Mutations in a minibinder modelled against a NIPSNAP domain-containing protein

The starting design was a helical minibinder of 91 residues, placed across helices and strands of a NIPSNAP domain-containing protein from Actinomycetota. All structures and binding outcomes described here came from computational prediction, and none was measured.

Target sequence: MATVQLRRYELVPDELDAFVAWFPRIVPVREKYGFRVLFAYLDREQNQFVWAVAHDGDFEAALEVYNASPERAAVFADQPKRVAEMHLSYVEPLVG

Starting binder sequence: QNKKKLISKKELLKLLDKALEIAEKQGFDKKDLKEIKEKFKNGLSKYKPKETSEEETLRKLSLTIADYVEFGLSTLSDEKVFNFFEKQLSR

Predicted starting complex, target first:
Amino acid sequence: MATVQLRRYELVPDELDAFVAWFPRIVPVREKYGFRVLFAYLDREQNQFVWAVAHDGDFEAALEVYNASPERAAVFADQPKRVAEMHLSYVEPLVG
Amino acid sequence: QNKKKLISKKELLKLLDKALEIAEKQGFDKKDLKEIKEKFKNGLSKYKPKETSEEETLRKLSLTIADYVEFGLSTLSDEKVFNFFEKQLSR
């Protein structure tokens, strides 16, 4: 059974466009390290970004490997802080 | 050592230092790590000790540091930074 982590961000309003332009660079790195990006939605009205990642094995062990990866470091290099608040939780899928 | 015990504030700070060393070796920005340490310490008065292992605590701290630095919660108050960490430690 896959582990699913929901990630909900309050974005800094002036940073929405830059965040959206940059965010897709994360997806192939997550996939390389065994994650599936289930969805990623920008709510421009609320300045919120909501996305979910899944992993079929030991999620936190995979996250440790991803966190140590040079590909992740390269994607985040020289990026300004764009997230004002973050809410992370493991969630149970109800449909799909 | 994975033996469960009540993790004191002093032990938590030692584990935080260890997690920050790991993050630095993983390439996270030293400035961000210093900021995390300062904000964590300033909010520590809110800490409610939990019965858990040092190994699990270190693991959770390391993962939480990466999330914090990766997306830049630098504008949060010291209390909010500590609350973010404490919430993740409870999982």

The binder's third helix formed the centre of the interface. Its R59 and K60 made salt bridges with an acidic patch on the target (D58, E60 and E64), its D67 paired with target R7, and its E70 lay against target F76. In the following loop, binder F71 nestled among target Y9, W22, F76, V83 and M86. On one flank, binder Q26 and F28 met target A68 and R72. On the other, binder F84 and R91 rested on the strand residues M86, L88 and Y90. Each new design was made from the best design so far and compared with it, and all mutations refer to the binder.

The first design combined E70Q and R91Y, and predicted affinity fell sharply. Binder E70 had touched target F76 and binder R91 had touched target Y90, but the variant could not be placed reliably on the target. Each mutation removed a charge, and the loss could not be assigned to either.

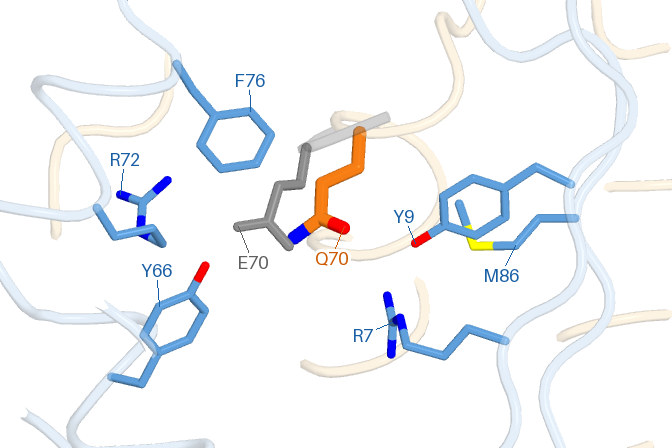
E70Q laid onto the earlier pose near target R7, R72 and F76, with the old side chain gray, the new one orange and the target's residues blue. Dashes in these pictures mark polar contacts in a single prediction; the discussion ignores those that don't recur across predictions.

Q26M, F28L and T75I together were predicted to be deleterious. Binder Q26 had rested on target A68 and hydrogen bonded to R72 through backbone. The methionine lay against target N67 and A68 without that bond, and the leucine at binder position 28 lost the phenylalanine's contact with target R72. Binder I75 sat more firmly on target A84 than the threonine had, but this may not have made up for the loosened hold on R72.

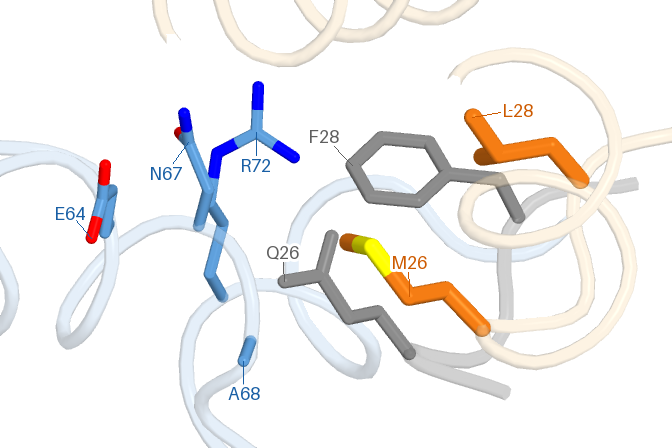
Q26M and F28L beside target N67, A68 and R72.

A design with D32E, R59H and E70L was computed to be highly unfavorable, and yielded no dependable model of the complex. Binder D32 had paired with target K81, binder R59 with target D58 and E64, and binder E70 had lain on target F76. A shorter, mostly uncharged histidine would be a poor substitute for arginine beside an acidic patch, although the other mutations may also have contributed.

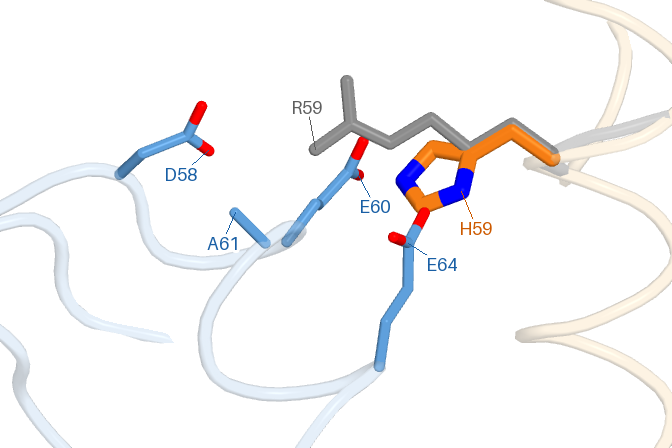
R59H laid onto the earlier pose near target D58, E60 and E64.

With L63N alone, in the third helix, predicted affinity rose. The binder's leucine had lain against target E60, L63 and E64, a largely polar surface. Asparagine stayed against target L63 and E64 while adding hydrogen bonds to the backbone of E60 and E64 and to the side chains of E60 and N67. Its amide, which can both donate and accept hydrogen bonds, probably suited this surface better than a hydrocarbon.

Nearby, binder A66 gained a backbone hydrogen bond to target R72. Binder E56 no longer sat close to the like charge of target E60, and binder K60 exchanged its salt bridge with that residue for simple contact. This became the best design so far.

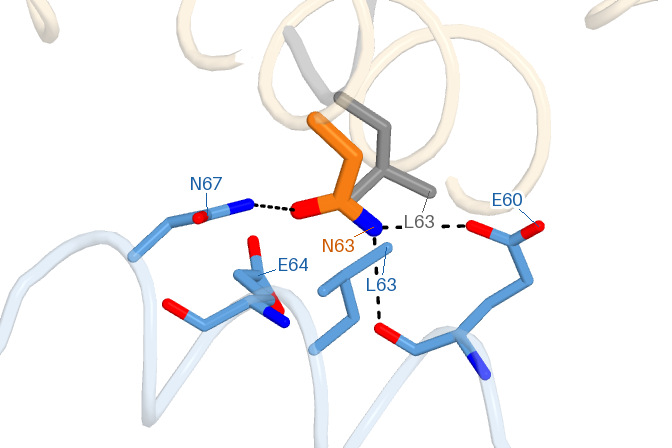
L63N among target E60, L63, E64 and N67.

The single mutation K60Q lowered predicted affinity. The binder's lysine had leaned on target E60, whereas glutamine found no lasting contact. Even without a salt bridge, a long, positive side chain may have been useful beside the acidic patch.

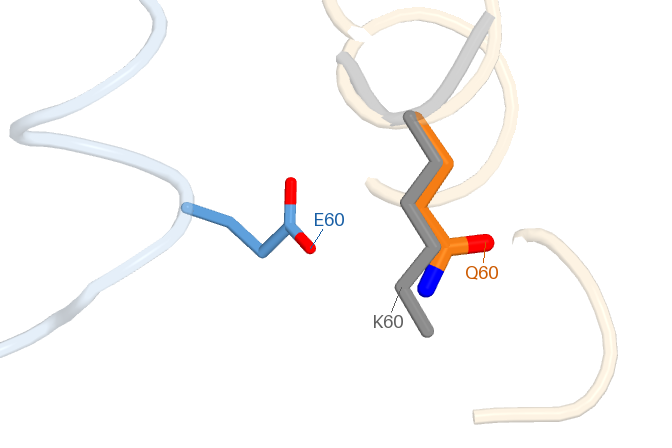
K60Q next to target E60.

Pairing F28W with R59I was computed to be unfavorable. Binder F28 only grazed target N67 and R72 in this background, and tryptophan made fuller contact, with R72 and F76. Isoleucine at binder position 59 still touched target E60 and E64 but gave up the arginine's salt bridge to E64 and its contact with A61. Binder V69 also lost its backbone hydrogen bond to target K81. The lost polar interactions plausibly outweighed the larger ring's contribution.

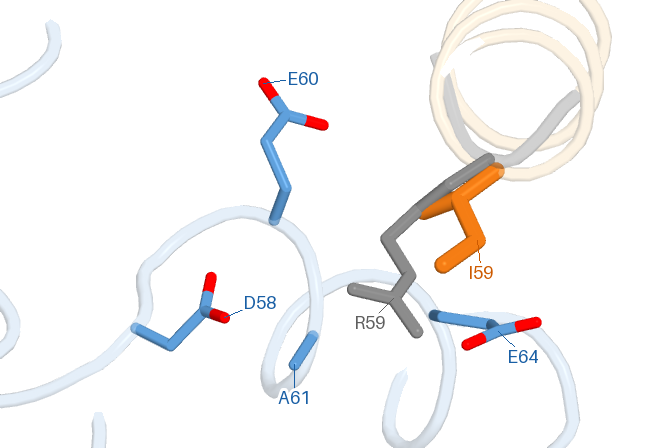
R59I facing target D58, E60, A61 and E64.

R59D with R91K produced a steep fall in predicted affinity, and the binder had no well-defined position on the target. Binder R59 had bridged to target E64, so aspartate would bring a negative charge to an already acidic surface. Repulsion seems a likelier cause than the conservative change beside target Y90, but the two were not tested separately.

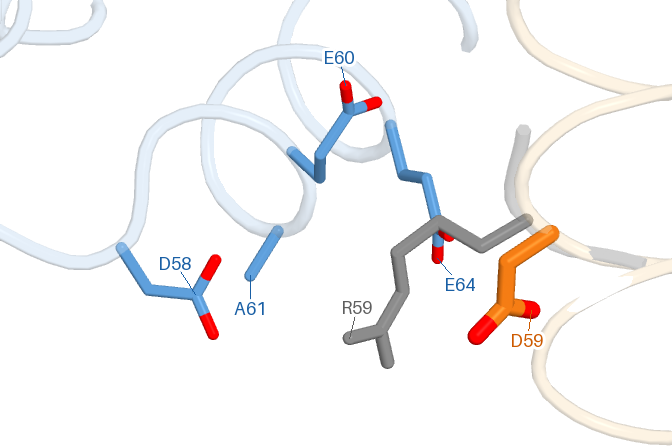
R59D near target D58, E60 and E64.

The combination of I22K and F71M was predicted to be beneficial. In the binder's first helix, I22 had made no persistent contact, while lysine reached target E64 and formed a salt bridge. Binder F71 had touched target Y9, W22, F76, V83 and M86, with a backbone hydrogen bond to V83. The flexible methionine instead lay along target V83, E85 and M86. The new charge pair could explain the gain, so methionine was not shown to be preferable by itself. Both mutations were carried forward.

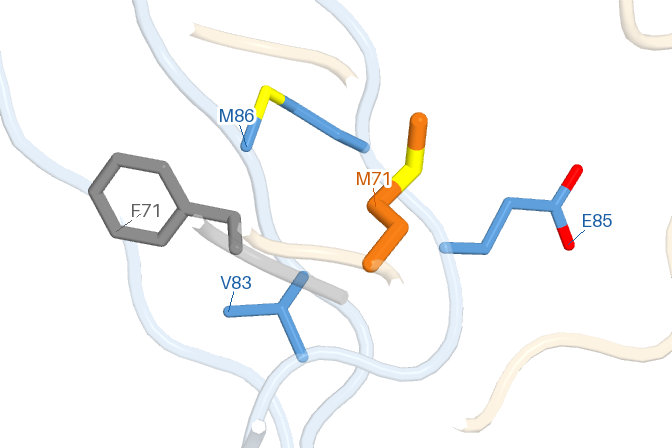
F71M beside target V83, E85 and M86, with the old binder laid onto the new pose.

Predicted affinity rose with F28Y, T75S and L76N. Like the phenylalanine, binder Y28 lay against target R72, but it also hydrogen bonded to R72 and to the backbone of target N67. Neither binder S75 nor N76 held a contact, and of the residues they replaced, only L76 had brushed the target, at E85. The tyrosine's hydroxyl was therefore the most evident source of the gain, though it was not isolated. The design with all three mutations became the best so far.

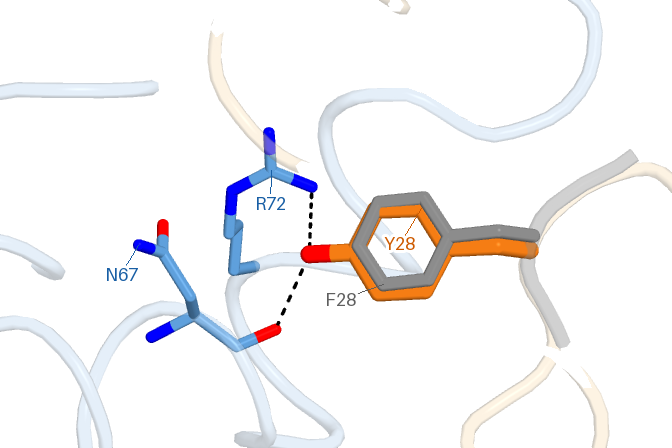
F28Y alongside target N67 and R72.

A design carrying K60R, M71E and F84Q was predicted to be deleterious. Binder R60 touched target E60 more fully than the lysine had. Binder E71 formed a salt bridge with target R7 and a hydrogen bond with Y9, keeping contact with M86 but leaving V83 and E85. Binder Q84 lost the phenylalanine's contact with target M86 and only skimmed L88. Even with binder K80 newly paired to target E85, the added polar contacts apparently did not repay the loss of nonpolar ones along the strand.

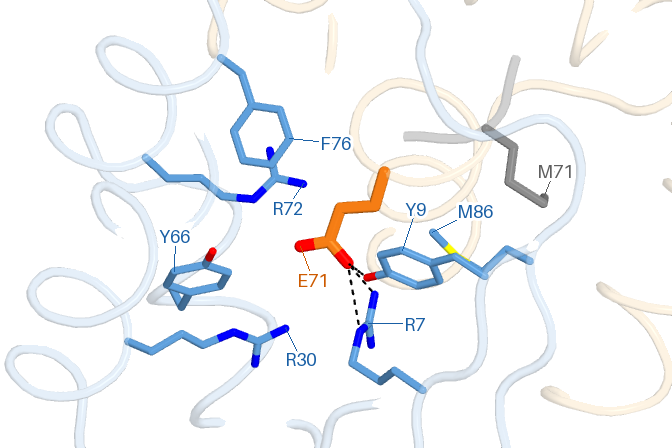
M71E near target R7, Y9 and M86, with the old binder laid onto the new pose.

F84Y on its own, in the fourth helix, was computed to be unfavorable. The phenylalanine had rested on target M86, while tyrosine made only glancing contact with M86 and L88. Binder D67 also came away from target L88, although binder K80 gained a salt bridge with target E85. The hydroxyl probably fitted poorly against this nonpolar patch, in keeping with the weak contact made by glutamine at the same position.

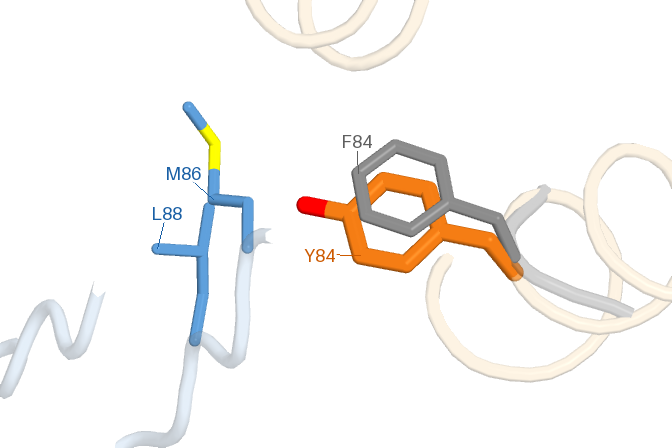
F84Y beside target M86 and L88.

When F40V and E56K were introduced, predicted affinity dropped a long way. Neither position held a contact with the target before or after, so direct contacts did not explain the result. Elsewhere, the backbone hydrogen bonds from binder A66 to target R72 and from binder V69 to target K81 disappeared, while a few other contacts formed. Shrinking F40 in the second helix may have disturbed the binder's own fold, but that remained a conjecture.

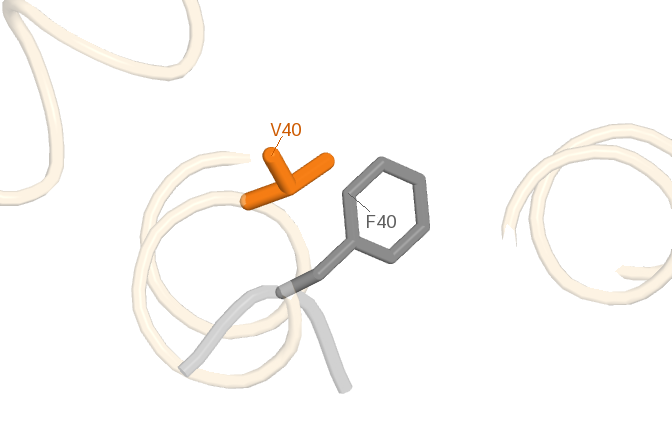
F40V, with no target residue close enough to be drawn.

Y28N together with D67S lowered predicted affinity. Asparagine at binder position 28 kept none of the tyrosine's interactions with target N67 and R72. Binder D67 had paired with target R7 and lain against M86 and L88, all of which serine merely brushed. Both replacements were polar, but they seemed too short to reach their partners, and serine also lacked the charge.

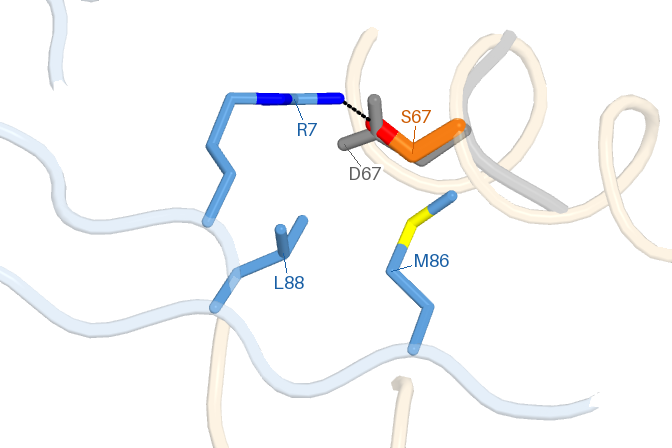
D67S near target R7, M86 and L88.

The pair Y28H and E70Q was predicted to be deleterious. Histidine made only faint contact with target R72 and lost the tyrosine's hydrogen bonds. In the best design so far, binder E70 bridged to both target R7 and R72 and touched F76 and M86, whereas glutamine kept only the contact with F76. Binder M71 shifted toward target Y9 and F76, and the backbone bonds of binder A66 and V69 were lost. Either mutation could have been costly, since both weakened the hold on target R72.

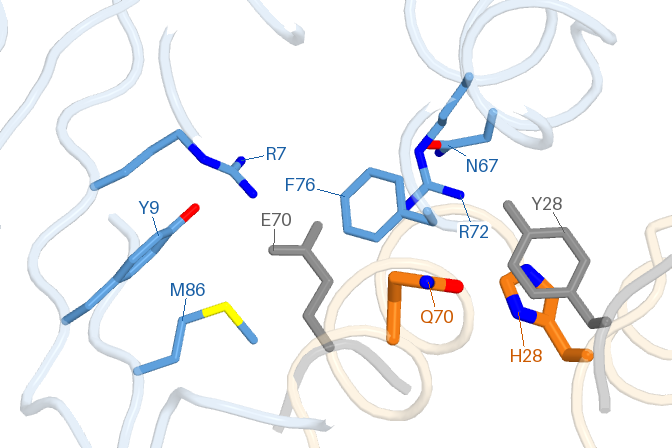
E70Q and Y28H around target R7, N67, R72 and F76.

A66R with D67Q was computed to be strongly unfavorable, leaving no trustworthy bound structure. The small binder A66 had sat against target N67 with its backbone bonded to R72. Arginine there would add bulk and positive charge near that target arginine, while glutamine would remove the charge that paired binder D67 with target R7.

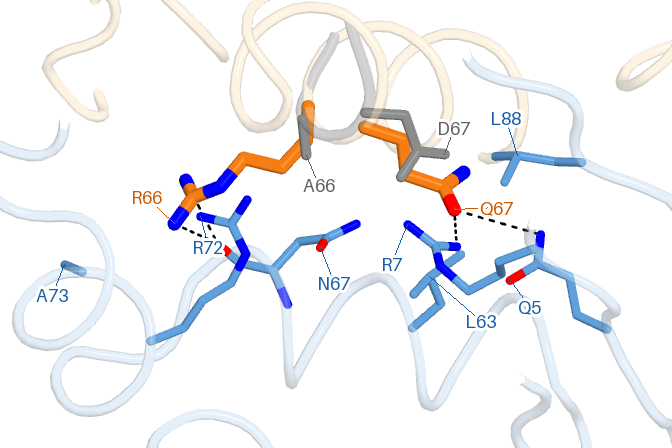
D67Q and A66R near target R7, N67, R72 and L88.

Predicted affinity fell heavily with R59G, N63T and D67W, and the binder's placement became uncertain. These third-helix positions had supplied a salt bridge to target E64, hydrogen bonds to target E60, E64 and N67, and a salt bridge to target R7, respectively. The replacements probably disrupted these together, and glycine may also have destabilized the helix.

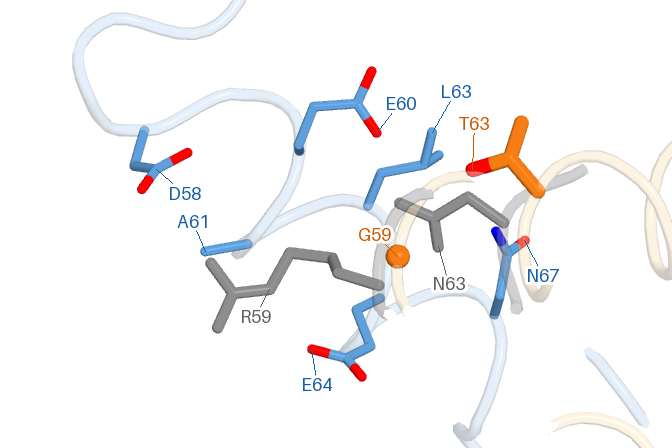
N63T and R59G laid onto the earlier pose near target E60, E64 and N67.

K22F, K60Y and R91A were predicted to be severely deleterious, with no reliable arrangement of the complex. Binder K22 had paired with target E64, binder K60 had grazed target E60, and binder R91 had rested on target Y90. Removing positive charge beside the acidic patch was a plausible cause, although shortening R91 could also have mattered.

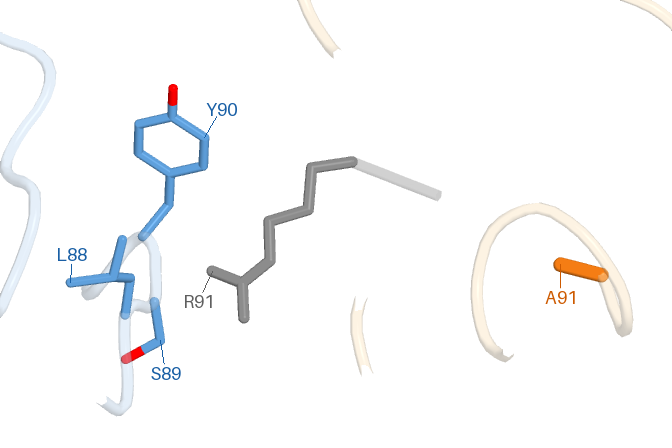
R91A laid onto the earlier pose near target L88, S89 and Y90.

The best design overall carried I22K, F28Y, L63N, F71M, T75S and L76N. Its predicted affinity was far higher than that of the starting design, and its interface was modelled with confidence.

Final binder sequence: QNKKKLISKKELLKLLDKALEKAEKQGYDKKDLKEIKEKFKNGLSKYKPKETSEEETLRKLSNTIADYVEMGLSSNSDEKVFNFFEKQLSR

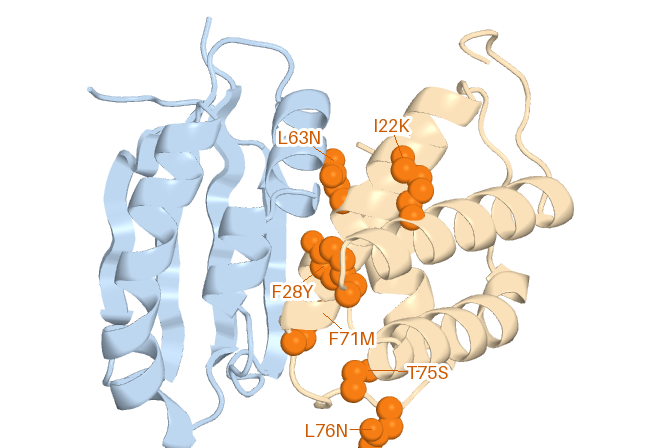
The final complex, with the target pale blue, the binder pale orange and the side chains that differ from the start as orange spheres.

The predictions favored a binder that matched each part of this target's surface. Around target E60 and E64, they favored long, positive side chains at binder positions 22, 59 and 60, with asparagine at 63 to hydrogen bond to the target helix. Facing target R7 and R72, they favored acidic residues at binder positions 67 and 70, a small residue at 66, and tyrosine at 28 to reach both R72 and the backbone of N67. Along target V83 and M86, they favored nonpolar side chains, with methionine at binder position 71 and phenylalanine at 84. Binder Q26, D32 and R91 completed the edges, against target A68, K81 and Y90.

The predictions disfavored designs that removed or reversed the paired charges, shortened the side chain at binder position 28, put polar groups at 84, or changed the noncontacting F40 and E56 together. Support was most direct for binder N63, K60 and F84, where single mutations were compared, while the other preferences were inferred from contacts and from mutations made in combination.